The binder covers a patch of the bacterial glycine cleavage system H protein where strands, loops and part of a helix present a mixture of nonpolar and charged side chains, most of the latter acidic.

The target sequence is: MSIPQELYYTKDHEWLRKEGDEVVIGITRFAADQLGDVVFVELPQVEDTLQMGGTFGVVESVKAASDLFSPITGQVIATNPDLAEAPELVNEDPYGKGWMLRLKPEDPAQMDALLTAQAYTAWLETCSSFAVRFGQNLTL

The starting design is a helical minibinder of 85 residues: MSEKEKEKKKKEEKSLDLRYDRMLKVIVKYLDSGELTPEEAEDELKVVERQLQEKRDEGFGDLVEKFEKMVEKVRRYVRELKRRQ

The two are predicted to dock like this:
């Protein structure tokens, strides 16, 4: 499983890409594979303010639903308009076309608390399964 | 209800339509592939029915009626698959 080396990660399987003074956020290939076919993504509205570690939405498959947690405190600049009609992009291209939202960080120093690709890879090796993390957030 | 509120509800209804249409299509896909057993599919259909009832309470009665019919079509398919077991 390829873990993009330029991204930051959370233990809840979100990724963050720095793009100038903004960031792009989605879920990892691991999370998408554990969910199976994604049928729905609930995203916040543009101009909503998110808190680091707070929920911003929901991703749903037939087998499971999971809360989505923001890696960083910031304001929503954009959400991916394609996910309403093509939620499968989350499975097909989780790091590209499956992106979820773009934020303007309130405090860029918060990125120092996120996992590097190397640390996230090590974290995955200690995880027994996606279900252990998401088993407390059962299906809808 | 204001015109702004009517447009917001109409957009939400379209989103719900797409959501449940996909959900039911994926359930059938998984039945055909064997990824869901007929028993597991029935459990997922019950979840969908609970969600639809909540949406009826929120004023989406026409959408709910549509998808209750579609759920019943999928349930008939589940029963047919059980008969073949």
């Amino acid at each position: 499983m390829s873990i993009p080396q330029e991204l930051y990660y959370t233990k809840d399987h979100e990724w963050l890409r720095k793009e100038g003074d903004e960031v792009v956020i989605g879920i990892t290939r691991f999370a998408a594979d554990q969910l199976g076919d994604v049928v729905f993504v609930e995203l916040p509205q543009v101009e909503d303010t998110l808190q680091m570690g707070g929920t911003f939405g929901v991703v749903e498959s037939v087998k499971a639903a999971s809360d989505l947690f923001s890696p960083i405190t910031g304001q929503v600049i954009a959400t991916n308009p394609d996910l309403a009609e093509a939620p499968e992009l989350v499975n097909e291209d989780p790091y590209g076309k499956g992106w979820m939202l773009r934020l303007k960080p309130e405090d860029p120093a918060q990125m120092d608390a996120l996992l590097t690709a190397q640390a996230y890879t090590a974290w995955l090796e200690t995880c027994s399964s996606f279900a252990v993390r998401f088993g407390q957030n059962l299906t809808l | 209800m204001s015109e702004k509120e009517k447009e917001k509800k109409k957009k939400e209804e379209k989103s719900l339509d797409l959501r449940y249409d996909r959900m039911l299509k994926v359930i059938v896909k998984y039945l055909d592939s064997g990824e869901l057993t007929p028993e597991e599919a029935e459990d997922e259909l019950k979840v969908v029915e609970r969600q639809l009832q909540e949406k009826r309470d929120e004023g989406f009665g026409d959408l709910v009626e549509k998808f209750e019919k579609m759920v019943e079509k999928v349930r008939r398919y589940v029963r047919e698959l059980k008969r073949r077991q």

All structures and binding effects described here are computed predictions, not experimental measurements.

With I27W+K29H, predicted binding deteriorates sharply from that of the starting design. In the binder's first helix, I27 originally rests against target V62, and K29 forms a salt bridge with target D37. Tryptophan may crowd the valine, and a mostly neutral histidine would pair less well with aspartate, but the variant cannot be placed reliably on the target.

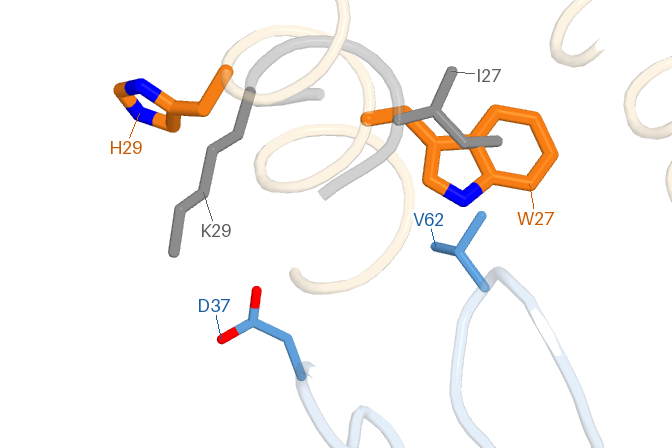
I27W+K29H is overlaid on the earlier pose near target D37 and V62, with old side chains gray, new ones orange and target residues blue. Throughout, dashed lines are the polar contacts of just the one model drawn; a bond that most other predictions lack is treated as absent in the text.

For L36G, the prediction is weaker binding. Binder L36 lies in a loop and only grazes target V62, so lost contact explains little. The variant's pose is uncertain, and glycine may make the loop too flexible.

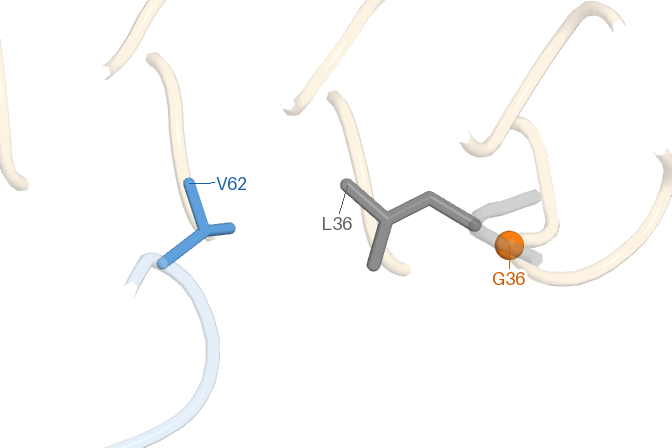
L36G is shown beside target V62.

Variant M23W+Y30H has much lower predicted affinity than the starting design. On the first helix, M23 originally lies against target V39 and V62, while Y30 touches target D37 and V62 and hydrogen-bonds to the side chain and backbone of that aspartate. No dependable pose emerges, so either tryptophan's bulk or histidine's shorter reach could be responsible.

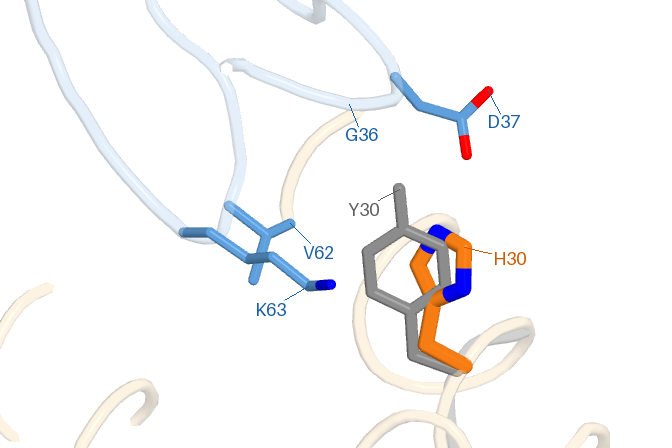
Y30H is overlaid on the earlier pose near target D37, V62 and K63.

The R22Y+Q51M variant is predicted to bind far worse, and its placement is unresolved. In the starting design, binder R22 contacts target V39 and P87, while Q51, on the second helix, just reaches target E60. Removing a positive charge near an acidic surface may hurt, although the effects of the substitutions cannot be separated.

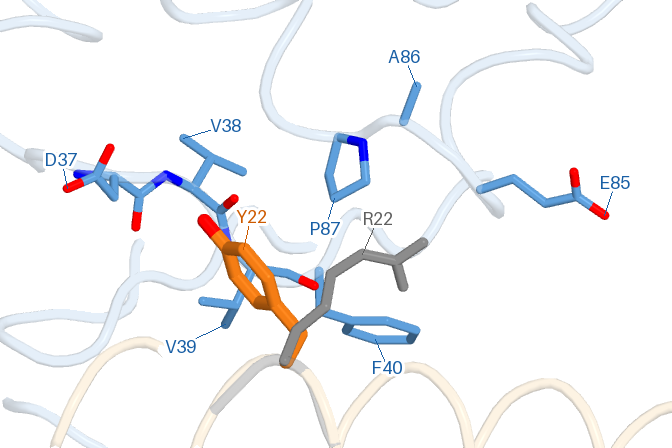
R22Y is overlaid on the earlier pose near target V39, E85 and P87.

Carrying R22N+Q51L, the binder is expected to interact much more weakly than the starting design. The same contacts are at stake, and again no reliable pose results. Asparagine's poor fit to helices or the loss of polar glutamine near target E60 could contribute.

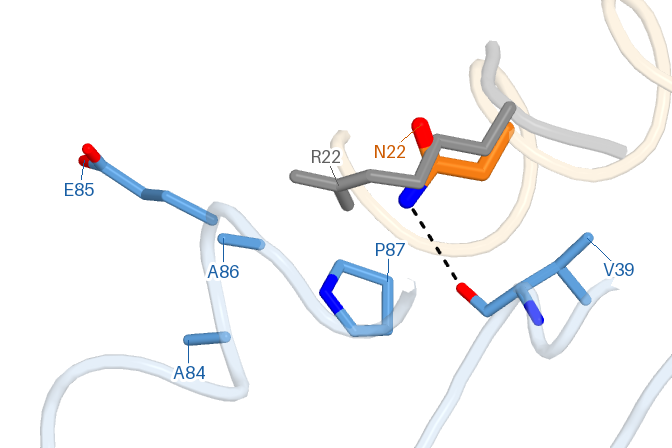
R22N is shown with target V39, E85 and P87.

As a result of R19G+E35I, much predicted affinity is lost. Binder R19 originally leans on target F40 and pairs with target E60, while the binder's loop residue E35 pairs with target K63. The new geometry is uncertain, but neither replacement can form a salt bridge, and glycine may also loosen the first helix.

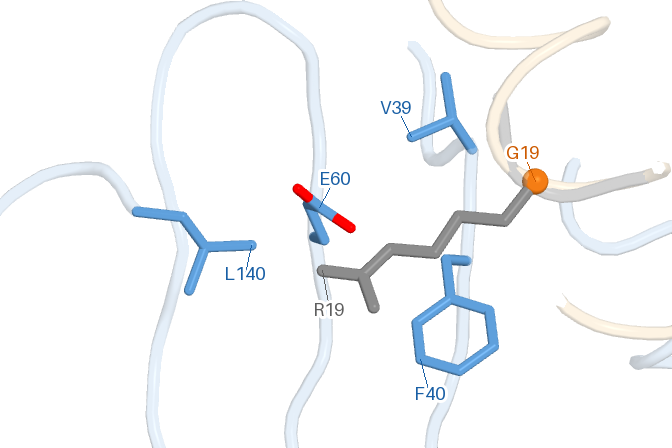
R19G is overlaid on the earlier pose near target F40 and E60.

After I27L+E44K, predicted binding improves greatly. Both binder positions keep their contact with target V62, and K44, on the second helix, adds a salt bridge to target E60. Replacing a negative charge with a positive one near that glutamate is a plausible cause, though leucine's shape may also help. This variant becomes the best design so far, and both substitutions are carried forward.

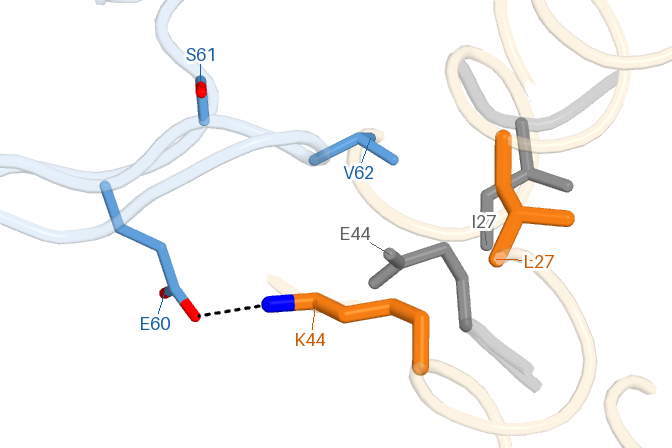
I27L+E44K is shown with target E60, S61 and V62.

For L18R+Y30E, the prediction is far weaker binding than that of the best design so far. On the first helix, R18 keeps leucine's contact with target E85 and adds a salt bridge, and the binder's loop gains contacts with target V62 and K63. However, E30 gives up tyrosine's packing and hydrogen bonds and puts a negative charge beside target D37, which probably outweighs those gains.

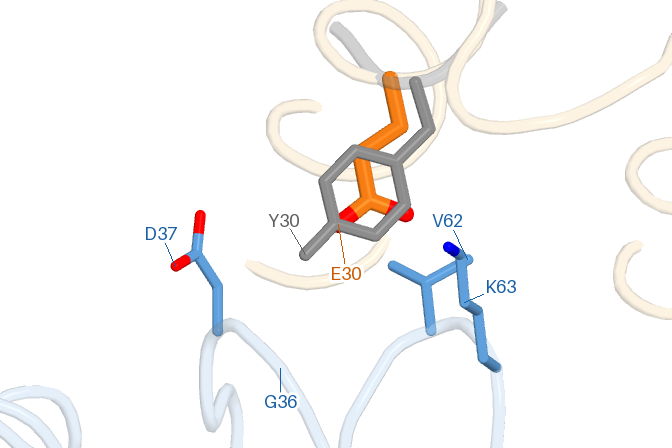
Y30E is shown with target D37, V62 and K63.

Variant M23W+V26R has much lower predicted affinity than the best design so far. Binder W23 still touches target V39 and V62 but loses methionine's contact with target E60. Binder R26 retains valine's contacts with target D37, V39 and V62 and forms a salt bridge to the aspartate, while binder K44 gains hydrogen bonds to the target backbone. These contacts do not readily explain the loss, though the larger side chains may fit with strain.

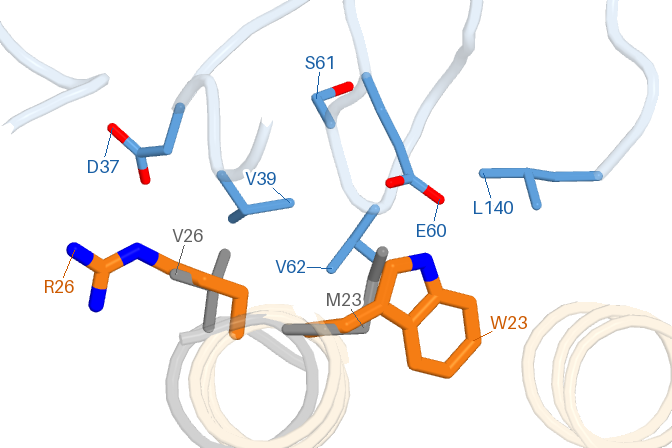
M23W+V26R is shown with target D37, V39, E60 and V62.

The L27I+Y30D variant is predicted to bind far worse. Binder position 27 still meets target V62, and binder K44 gains a hydrogen bond to that valine's backbone. Binder D30, however, replaces tyrosine's interactions with a like charge near target D37. The parallel with Y30E suggests that an acid is unwelcome here, although the return to isoleucine may also cost something.

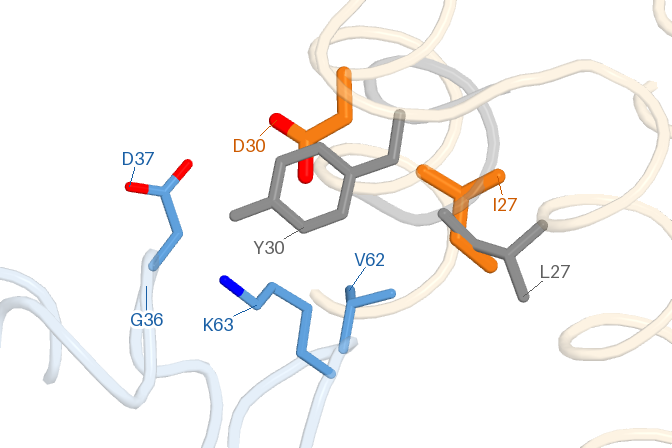
L27I+Y30D is shown with target D37, V62 and K63.

Carrying M23Y, the binder is expected to interact more strongly than the best design so far. Tyrosine touches target V39, E60 and V62, as methionine does, and binder K44 gains a hydrogen bond to the backbone of target V62. Because that bond also appears in poorer variants, a closer fit of the flat, rigid ring may be the better explanation. M23Y is carried forward.

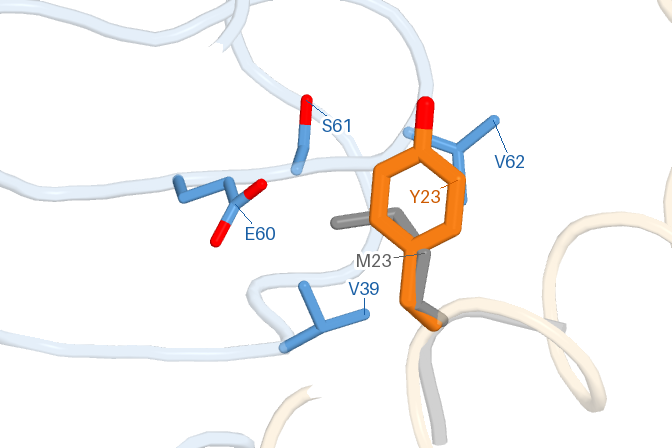
M23Y is shown with target V39, E60 and V62.

As a result of Y23M+Q51W, predicted affinity falls steeply. Binder M23 keeps the same neighbors as tyrosine, and W51 turns a glancing contact with target L140 into firmer packing. Undoing the favorable tyrosine probably accounts for part of the loss, and the tryptophan contact does not compensate.

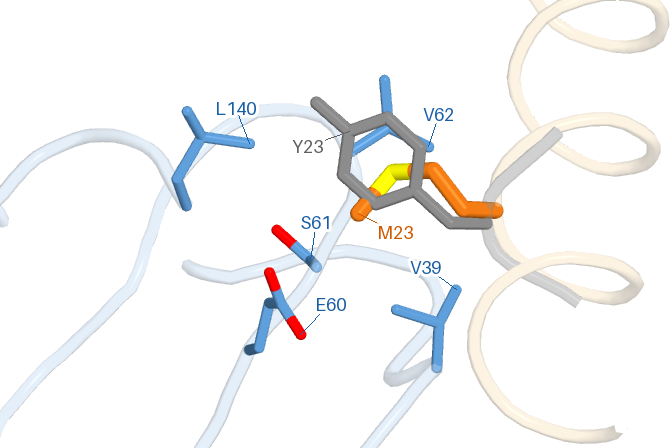
Y23M is shown with target V39, E60, V62 and L140.

After R22D, predicted binding deteriorates. Binder R22 contacts target V39 and P87 and hydrogen-bonds to the backbone of target E85, whereas aspartate keeps only the valine contact. Its negative charge near an acidic region and its weak preference for helices may both contribute.

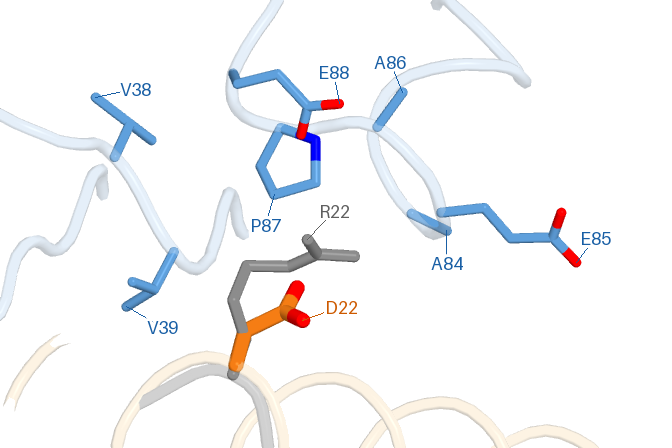
R22D is shown with target V39, E85, P87 and E88.

For L27Y, the prediction is much weaker binding. Tyrosine still touches target V62, but contacts shift elsewhere. Binder R22 moves its hydrogen bond from the backbone of target E85 to that of V38, binder Y23 trades packing against target E60 for a hydrogen bond, and binder Q51 bonds to the backbone of target T139. The rearrangement suggests that a ring is too large for position 27.

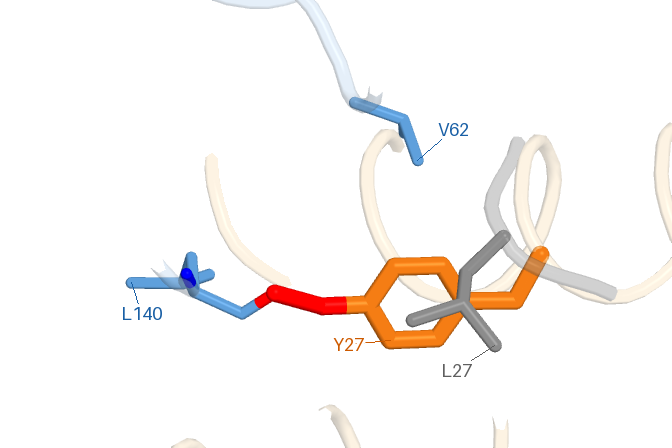
L27Y is shown with target V62 and L140.

Variant Y23T+Y30H has far lower predicted affinity than the best design so far. Binder T23 only brushes target V39 and V62. Binder H30 keeps a hydrogen bond to the side chain of target D37 but loses the backbone bond and the contact with target K63. Binder V26 and L27 also lose packing, while K44 exchanges its bond to target V62 for interactions with E60 and S61. The smaller side chains probably leave this patch poorly covered.

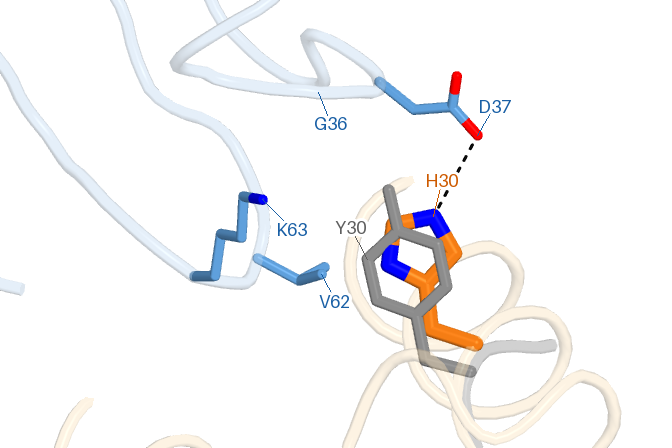
Y30H is shown with target D37, V62 and K63.

The E12K+R22A variant is predicted to bind better, and both substitutions are kept. Binder position 12, on the first helix, has no steady target contact before or after. Binder A22 retains the contact with target V39 but gives up those with P87 and E85, so the contacts do not explain the gain. Alanine may stabilize the helix, or lysine may improve long-range attraction to the acidic target.

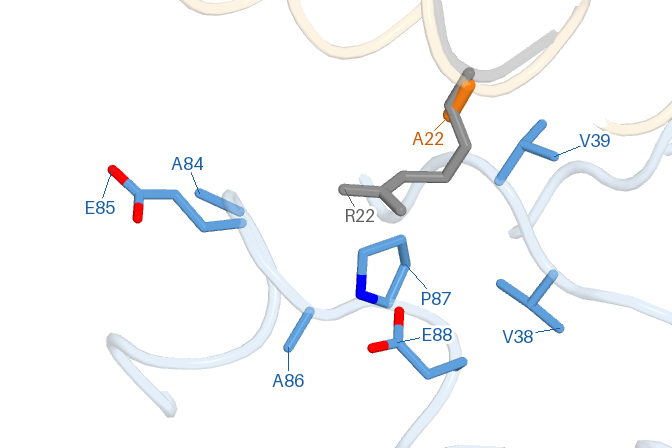
R22A is shown with target V39, E85 and P87.

The best design overall carries E12K+R22A+M23Y+I27L+E44K. Its interface is modelled with confidence, and it is predicted to bind far better than the starting design.

Its sequence is: MSEKEKEKKKKKEKSLDLRYDAYLKVLVKYLDSGELTPEEAEDKLKVVERQLQEKRDEGFGDLVEKFEKMVEKVRRYVRELKRRQ

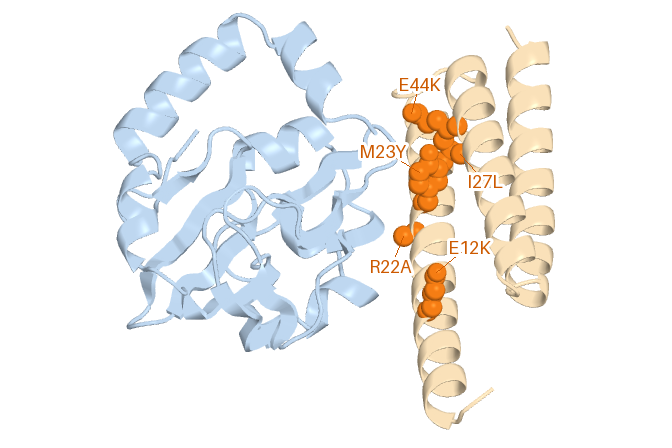
The final complex shows the target in pale blue and the binder in pale orange, with side chains that differ from the start as orange spheres.

The predictions favor a binder that covers target V39 and V62 with closely fitting side chains from one helix: tyrosine at 23, valine at 26 and leucine at 27. Binder Y30 extends this face and hydrogen-bonds to target D37. Every variant replacing it fares much worse, though always alongside another substitution. Alanine suffices at binder position 22, at least together with K12.

Around this center, the favored design places complementary charges, with binder K14 against target E85, R19 against target E60, K29 against target D37 and E35 against target K63. Binder L18 and R19 add packing against target E85 and F40, respectively. Lysine is favored at binder position 44 in combination with L27, although in the final model it engages target V62 and its backbone rather than E60.

The clearest things to avoid in the binder, each tested alone, are tyrosine at 27, aspartate at 22 and glycine at 36. Paired substitutions also argue against an acid or histidine at 30, tryptophan at 23 or 27, and threonine at 23. In these predictions, an added salt bridge does not rescue a variant that disturbs the packing around the target's valines.